The site on this target, an ADP-ribose 1''-phosphate phosphatase from Teratosphaeria, poses a problem of mixed chemistry. Prolines and other nonpolar residues lie beside acidic ones, so a binder has to cover greasy surface without stranding nearby charges. All structures and binding effects here are computed predictions and may be mistaken.

Target sequence: MRPHPPAHAPTTNNSKAIDPPKDTATKPTPPTPSSNPTPSPTPPPPSTTNTTTLQLTEEAGDLFAAPPSTLLIHACNTLGAWSAGIALAFKSHYPLAYKTYASHCQTHTPEQLRGTALLIPPSGGKEKHWIGCLITSRRYGRGRDGRAQILEATGEGMRDFLAQVEDAVGVGEVWMCRVNSGKFRVPWGETRRVLEGVEVAEGCKVREVKVVLGD

Starting binder, 69 residues: DARELLAAFRRGEISAEYYVMLLRRYLREKYGAGSDRLRYLMDRIAAKYLATDDDDELKRFSERLLEEI

This is the structural model for those sequences.
């Protein structure tokens, strides 16, 4: 419906839930339902039968000017900090979503977080976007994960995101920045290739992500 | 488990959007993909959420829906 929930309710709903599932109902289960692979007797002719892969289109624009209900994806560390690069802009635009992310990191170990996604519904008020957090590295600086580990976590996190987004209602388009290309120092082309290798089952509602190139 | 989600929603601890997403995840885990029952229940709660912005209406609908689970 419109940005006027029937009450001031977004604040009330958010203020009641410091970390709504501190008991982790929203913790993406580290073992996703797909982490127990169904043994397929089908030989792997990759993507040549009934599957497609995630489509990425690149466009110039402003990620934060997306229409309401757009889901915005960015890469996150396990420390629960949106403190540099584009993450700082996310924190500035979505302070309530940031509180949700910080609480998520405080209630999980880095091993539980890396390679997963957290989907945060619009928090209300001026925060009209879904926020998708791909958790791709444990930290920055001396403890930063290696490039291969970040790329692996990106693919795992995107698969986890695609599984979770099927449960969300009211998601519009899905947009992202060039994830990992800032403070995690992974060339965008490598991340793009990992993302384009992610399979999307027939019938999934998210099949394309817009990569928004900033100013 | 579903009852706990509804209780949290009734107490205002989670938003309607969060409640609906978590309930649909619970149903997917309970019934498994491909179940006609899952599809029916998932569609019913999504349709109700989209049809109203009144949280009390959604809570009453959810009470009845959970009796079918």
């Amino acid at each position: 419906m419109r940005p006027h929930p029937p009450a001031h309710a977004p604040t009330t709903n958010n203020s009641k839930a410091i970390d709504p599932p501190k008991d982790t109902a929203t913790k993406p289960t580290p073992p996703t339902p797909s982490s127990n692979p169904t043994p397929s007797p089908t030989p792997p002719p990759p993507s040549t039968t009934n599957t497609t892969t995630l489509q990425l289109t690149e466009e110039a624009g402003d990620l934060f000017a997306a229409p309401p209900s757009t889901l915005l994806i960015h890469a996150c560390n396990t420390l629960g900090a949106w403190s540099a690069g584009i993450a700082l802009a996310f924190k500035s635009h979505y302070p309530l979503a940031y509180k949700t992310y910080a609480s998520h990191c405080q209630t999980h170990t880095p091993e539980q977080l890396r390679g997963t996604a957290l989907l945060i519904p619009p928090s209300g008020g001026k925060e009209k976007h879904w926020i998708g957090c791909l958790i791709t590295s444990r930290r920055y600086g001396r403890g930063r994960d290696g490039r291969a580990q970040i790329l692996e976590a990106t693919g795992e996190g995107m698969r986890d995101f695609l599984a979770q987004v099927e449960d969300a209602v009211g998601v519009g388009e899905v947009w992202m920045c060039r994830v990992n290309s800032g403070k995690f120092r992974v060339p965008w082309g490598e991340t793009r290739r990992v993302l384009e290798g992610v399979e999307v089952a027939e019938g999934c509602k998210v099949r394309e992500v817009k990569v928004v190139l900033g100013d | 488990d579903a009852r706990e989600l509804l209780a949290a929603f009734r107490r205002g601890e989670i938003s309607a959007e969060y409640y609906v997403m978590l309930l649909r995840r619970y149903l997917r885990e309970k019934y498994g993909a491909g179940s006609d029952r899952l599809r029916y229940l998932m569609d019913r709660i999504a349709a109700k959420y989209l049809a109203t912005d009144d949280d009390d209406e959604l809570k009453r609908f959810s009470e009845r829906l959970l009796e079918e689970i």

The binder initially lays its second helix across the target's Pro121, Asp167 and Val169, while its third helix also meets Val169. Each trial makes its swaps in the incumbent, the best design so far.

Q: Suppose E13R, M21K and R25F were introduced into the binder. What would happen to its binding?

A: It would probably weaken sharply, and the swaps are dropped. The binder's Met21 lies against the target's Leu119, Pro121, Trp130, Asp167 and Ala168, its Arg25 meets Asp167, and its loop residue Glu13 has no lasting contact. The variant finds no reliable pose. Lysine may bring charge into a largely nonpolar patch, while phenylalanine removes a positive charge beside an acid.

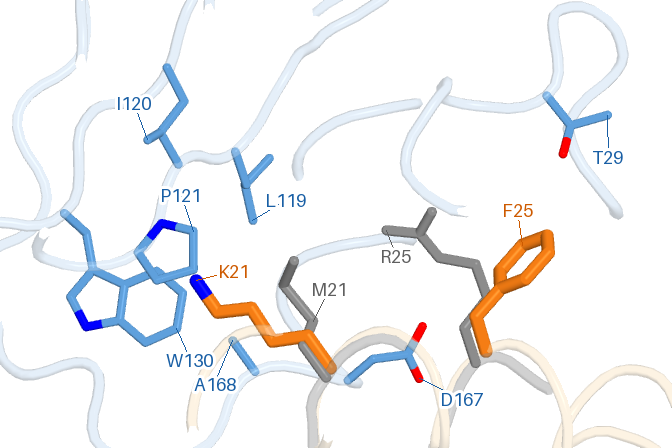
M21K and R25F overlaid on the earlier pose near the target's Leu119, Pro121, Trp130 and Asp167, with old side chains gray, new ones orange and target residues blue. Dashes in these pictures mark polar contacts in a single prediction; the text goes by what most predictions agree on, which may be fewer bonds.

Q: What's the predicted effect of E13V with L38A on binding?

A: Positive, and this becomes the incumbent. Neither position, in the binder's loop and third helix respectively, holds a steady contact before or after. The pose shifts, but the contacts do not explain the gain.

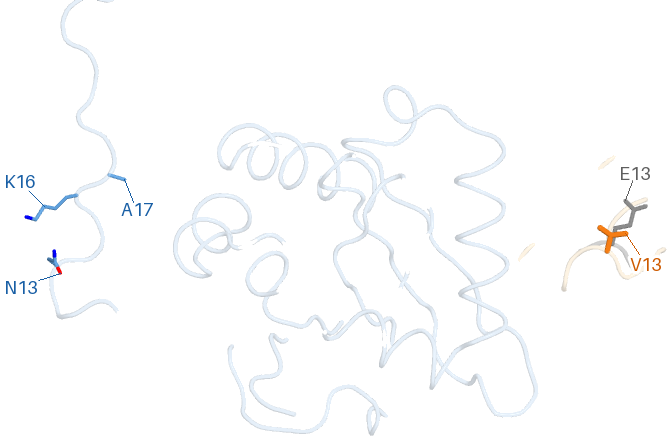
E13V with the target's Asn13, Lys16 and Ala17.

Q: Would you expect E17D with Y49R to loosen this binder's hold?

A: No, the predicted hold tightens, and both swaps carry forward. In a shifted pose, the binder's Asp17 still rests on the target's Pro121, and its third-helix Arg49 takes over tyrosine's contact with Val169. Arginine's hydrocarbon stem can cover a valine, but unchanged partners leave the improvement unexplained.

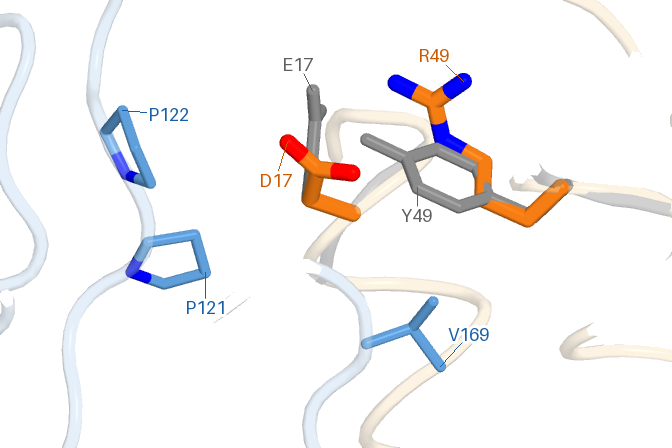
E17D and Y49R, overlaid on the new pose, with the target's Pro121, Pro122 and Val169.

Q: Is predicted binding enhanced by the E4F, L50G variant?

A: No, greatly diminished. The binder's first-helix Glu4 only grazes the target's Arg2 and Pro3, and phenylalanine finds no steady partner. Gly50 gives up leucine's contact with the target's Val169. As the pose moves, the binder also loses Met21's contact with Pro121, Arg49's with Val169 and Arg25's salt bridge to Asp167. Glycine probably leaves a gap and may loosen the third helix.

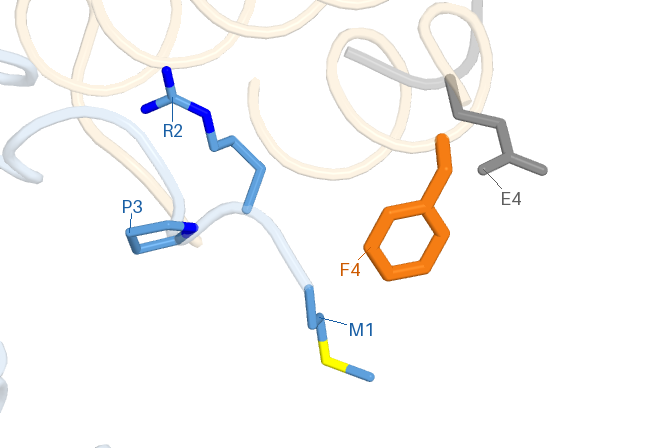
E4F with the target's Met1, Arg2 and Pro3.

Q: Suppose the binder carried R28H and R49V. How would it bind?

A: Probably far more weakly. In the incumbent, Arg28 forms a salt bridge with the target's Asp167, and Arg49 leans on its Val169. No dependable pose survives. Histidine is shorter than arginine and mostly uncharged, so it likely cannot keep the bridge, though valine's short reach could also contribute.

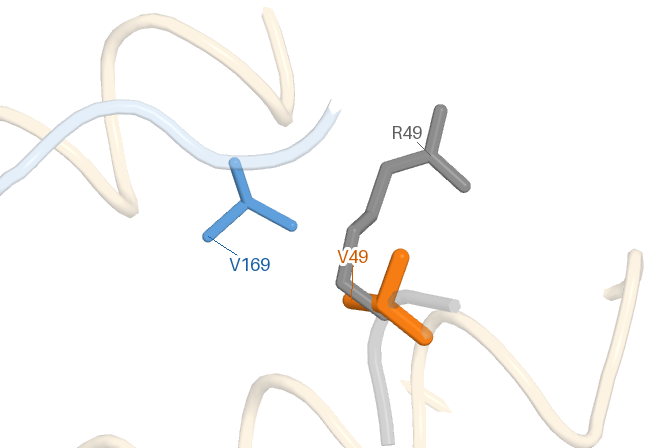
R49V overlaid on the earlier pose, with the target's Val169.

Q: What's the computed effect of I14R with L22V?

A: Negative. The binder's loop residue Ile14 brushes the target's His4, Pro5 and Pro6, whereas arginine holds no steady contact. Position 22, in the second helix, has none either way. The pose shifts, and such faint contacts explain little.

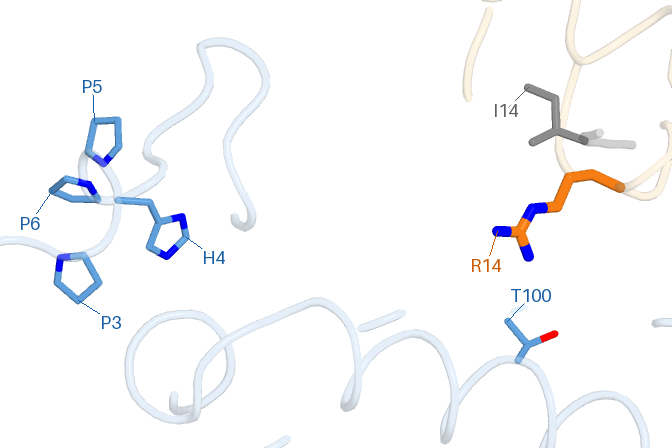
I14R with the target's His4, Pro5, Pro6 and Thr100.

Q: Would you expect V13T with M42I to loosen the hold?

A: Yes, it is predicted to loosen. The binder's Val13 now skims the target's Pro5 and Pro6, and its third-helix Met42 skims Asp167. Neither replacement keeps a steady contact in the shifted pose, but these small losses offer no firm explanation.

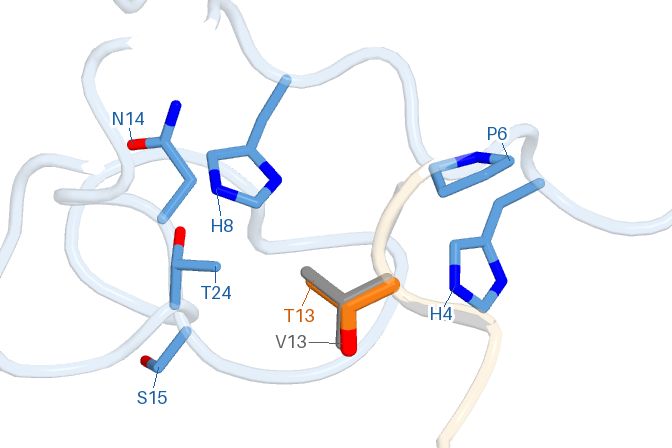
V13T, overlaid on the new pose, with the target's His4, Pro6 and His8.

Q: Is modelled binding enhanced by D17Y with R28H?

A: No, severely diminished. The incumbent's Asp17 sits against the target's Pro121, and its Arg28 pairs with Asp167, but the variant cannot be placed with confidence. Both trials containing R28H end this way, which suggests the salt bridge matters, although tyrosine might also crowd the proline.

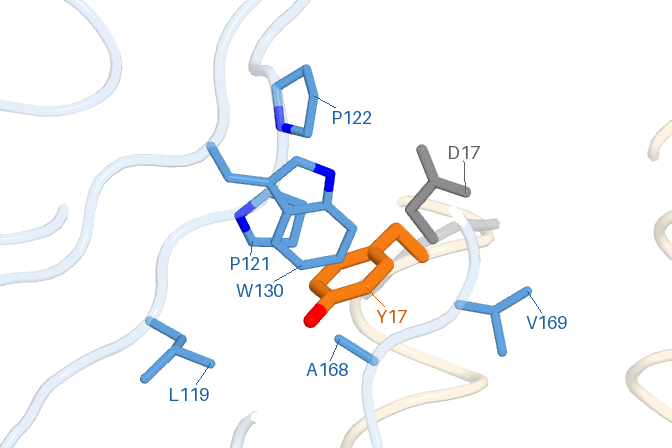
D17Y overlaid on the earlier pose, with the target's Pro121, Pro122 and Trp130.

Q: Suppose I14L and M21R were introduced. What would happen to binding?

A: It would probably drop steeply, as no credible pose emerges. The binder's Ile14 has only glancing contacts, while its Met21 fills the patch around the target's Leu119, Pro121 and Trp130. Like lysine earlier, arginine would pay a price for burying its charge there, making it the likelier cause.

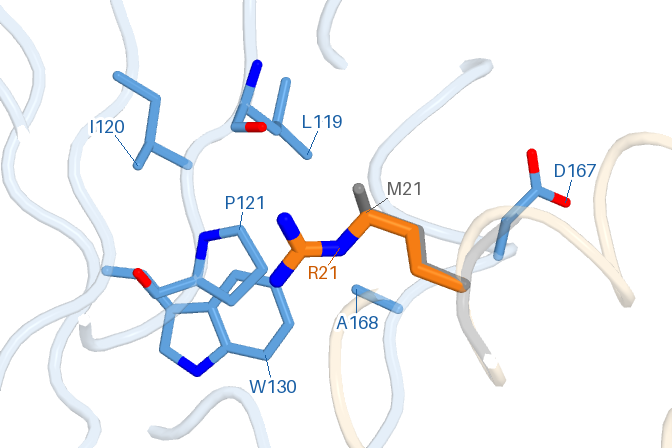
M21R overlaid on the earlier pose, with the target's Leu119, Pro121 and Trp130.

Q: What's the expected effect of Y18L with R24Y, in brief?

A: Strongly negative. The binder's Tyr18 covers the target's Pro121. Its Arg24 hydrogen-bonds to the backbone of Glu166 and Asp167 while lying along Asp167 and Val169. The variant has no trustworthy pose. Leucine lacks a flat ring to set against proline, and tyrosine is unlikely to reproduce arginine's hydrogen bonds, so either could be responsible.

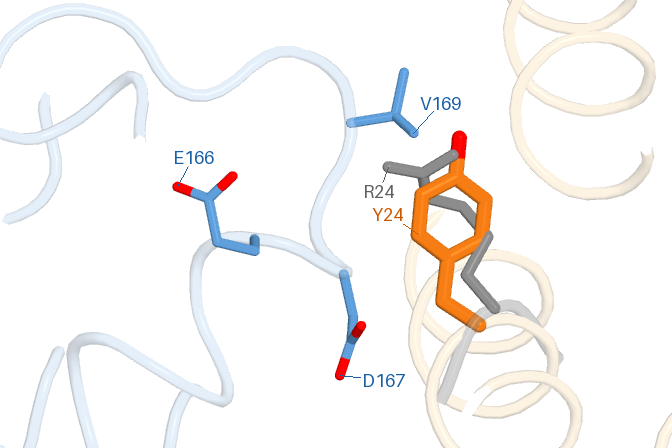
R24Y overlaid on the earlier pose, with the target's Glu166, Asp167 and Val169.

Q: Would you expect D1W, V20R and R25Y to loosen the hold?

A: Yes, drastically, in the prediction, which settles on no pose. The binder's Asp1 has no steady partner, but its Val20 nestles against the target's Val169, and its Arg25 now bonds to both Gln164 and Asp167. Arginine may be too long and polar for position 20, and tyrosine cannot supply the charge at 25.

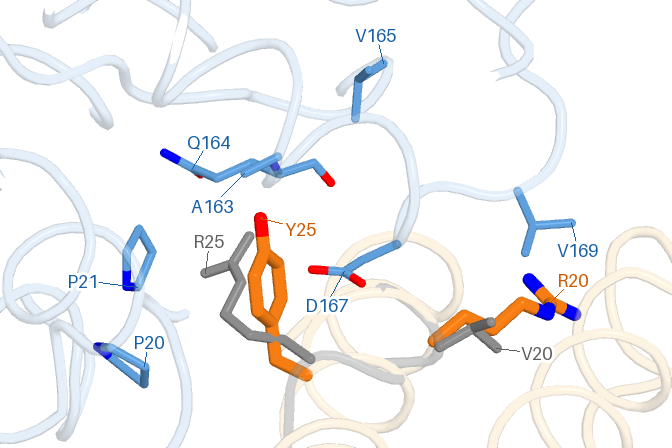
R25Y and V20R overlaid on the earlier pose, with the target's Gln164, Asp167 and Val169.

Q: Is predicted binding enhanced by the L5F, E29Y, A46V variant?

A: No, heavily diminished, with the pose left uncertain. The binder's Leu5 and Glu29 merely graze the target's Pro3 and Thr24 respectively, while its third-helix Ala46 sits against Val169. All the replacements are bulkier and might crowd the interface or the binder's own helices.

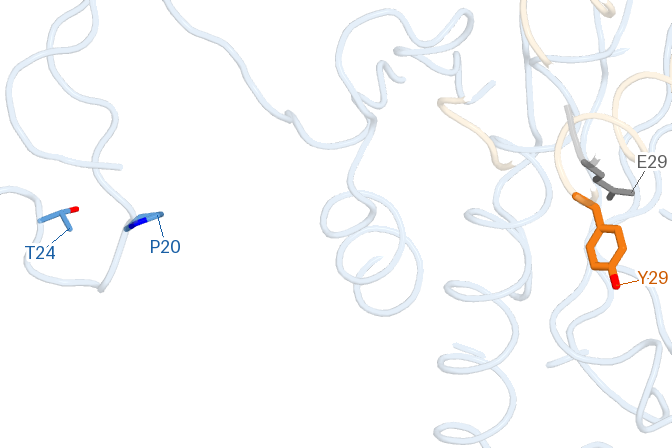
E29Y with the target's Pro20 and Thr24.

Q: Suppose the swaps were L5A and R25Q. What would binding do?

A: It would likely fall a long way, since no convincing pose remains. Glutamine can hydrogen-bond but cannot keep binder Arg25's salt bridge with the target's Asp167. The binder's Leu5 has only a slight contact with Pro3, though shrinking it might disturb the fold.

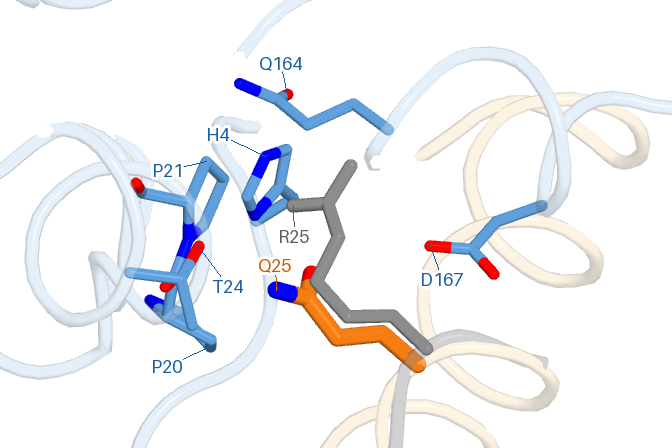
R25Q overlaid on the earlier pose, with the target's Gln164 and Asp167.

Q: Briefly, what's the computed effect of L5N, R24I and R25E?

A: Very negative, with no reliable placement. In the binder, Ile24 cannot make arginine's bonds to the target backbone, and Glu25 would face the target's Asp167 with a like charge. Both plausibly hurt, and polar Asn5 may also unsettle the first helix.

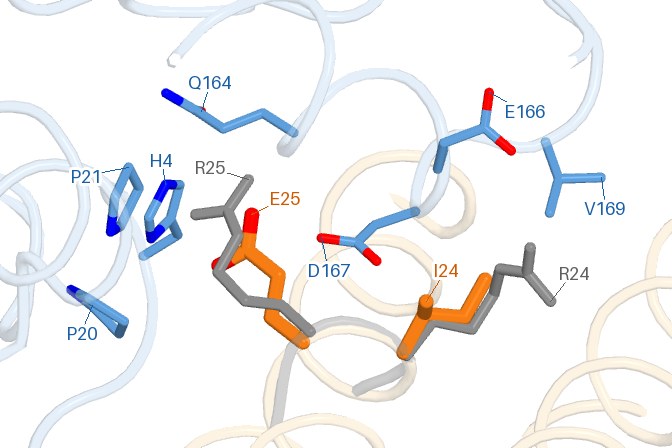
R25E and R24I overlaid on the earlier pose, with the target's Gln164, Glu166 and Asp167.

Q: Would you expect L5S with V20F to loosen the hold?

A: Yes, greatly, according to the prediction, which yields no secure pose. Phenylalanine may be too large where the binder's Val20 meets the target's Val169. However, every trial replacing the binder's Leu5 fares badly despite its faint contact, so a structural role there is also possible.

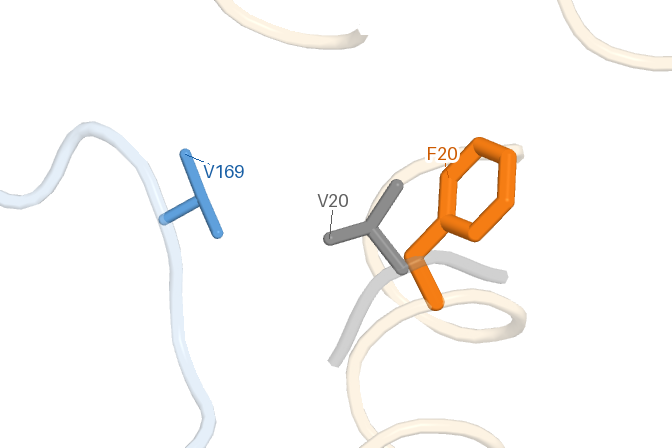
V20F with the target's Val169.

Q: Is modelled binding enhanced by the Y18W, M21Y, E29V variant?

A: Yes, enhanced, and it becomes the incumbent. The binder's Trp18 keeps tyrosine's contact with the target's Pro121 and extends to Thr100 and Ile120. Its Tyr21 gives up Trp130 but keeps Leu119, Pro121, Asp167 and Ala168, and adds a hydrogen bond to Gln164. Its Val29 has no steady contact.

The pose shifts, so that the binder's Ser15 hydrogen-bonds to the backbone of the target's Pro122 and its Asp17 rests on that proline, while its Arg25 loses the salt bridge to Asp167. Broad, uncharged rings plausibly suit this proline-rich surface, though no swap can be credited alone.

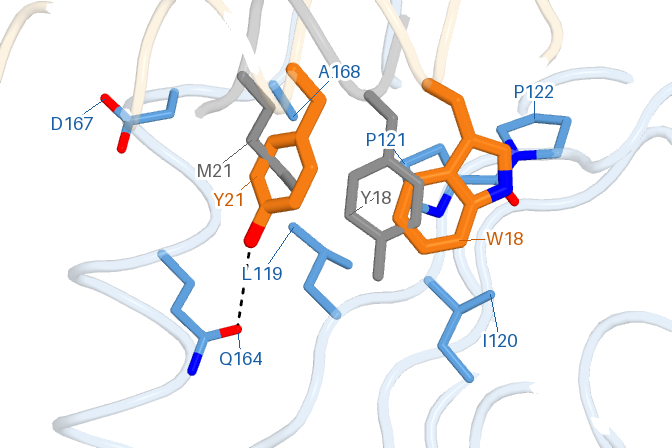
M21Y and Y18W with the target's Leu119, Ile120, Pro121 and Gln164.

Q: What's the predicted effect of R24Q with L50V?

A: Negative. The binder's Gln24 still lies along the target's Asp167 and Val169 but loses arginine's bonds to the backbone of Glu166 and Asp167. Its Val50 scarcely reaches Val169, and its Asp17 slips off Trp130 as the pose moves. Both replacements may simply be too short.

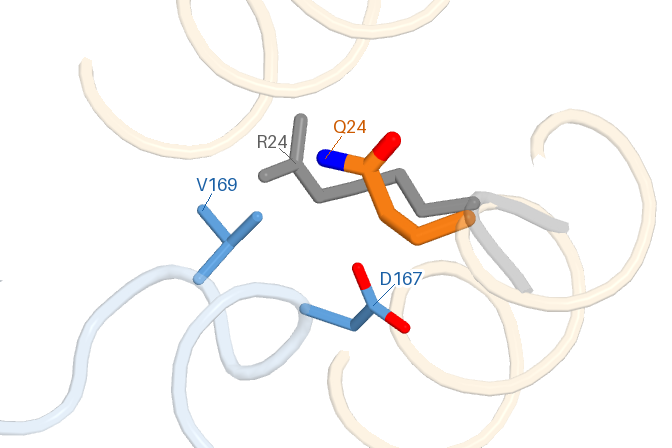
R24Q, overlaid on the new pose, with the target's Asp167 and Val169.

The best design overall carries E13V, E17D, Y18W, M21Y, E29V, L38A and Y49R. It is predicted to bind far better than the start, with a confidently modelled interface.

Final sequence: DARELLAAFRRGVISADWYVYLLRRYLRVKYGAGSDRARYLMDRIAAKRLATDDDDELKRFSERLLEEI

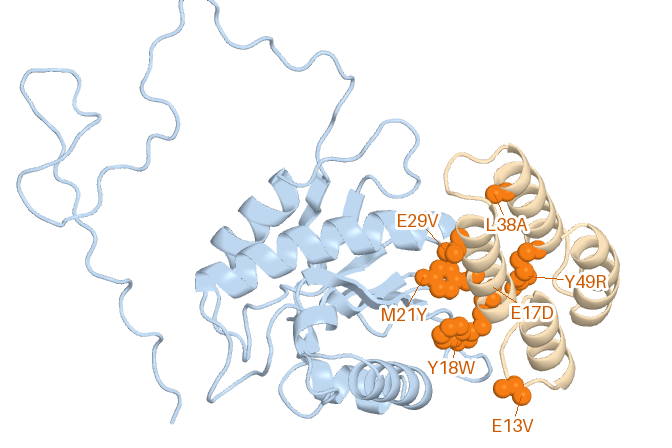
The whole final complex, with the target pale blue, the binder pale orange and side chains that differ from the start as orange spheres.

Q: What does this target want from a binder?

A: Around the target's Leu119, Ile120 and Pro121, the predictions favor broad, uncharged side chains, best seen in the binder's Trp18 and Tyr21, whose hydroxyl can also bond to Gln164. The binder's Ser15 and Asp17 line the edge at the target's Pro122.

Near the target's Asp167, they favor arginines: binder Arg24 for backbone hydrogen bonds, Arg28 for the salt bridge, and Arg25, which stays in contact even without a bridge of its own. The target's Val169 is best enclosed by the binder's compact Val20 and Ala46 and its longer Arg49 and Leu50.

The predictions argue against positive charge at binder position 21, bulk at 20 or 46, shorter side chains at 49 or 50, and replacing Leu5 or the arginines around Asp167. Since every trial combines swaps, each of these preferences remains an inference.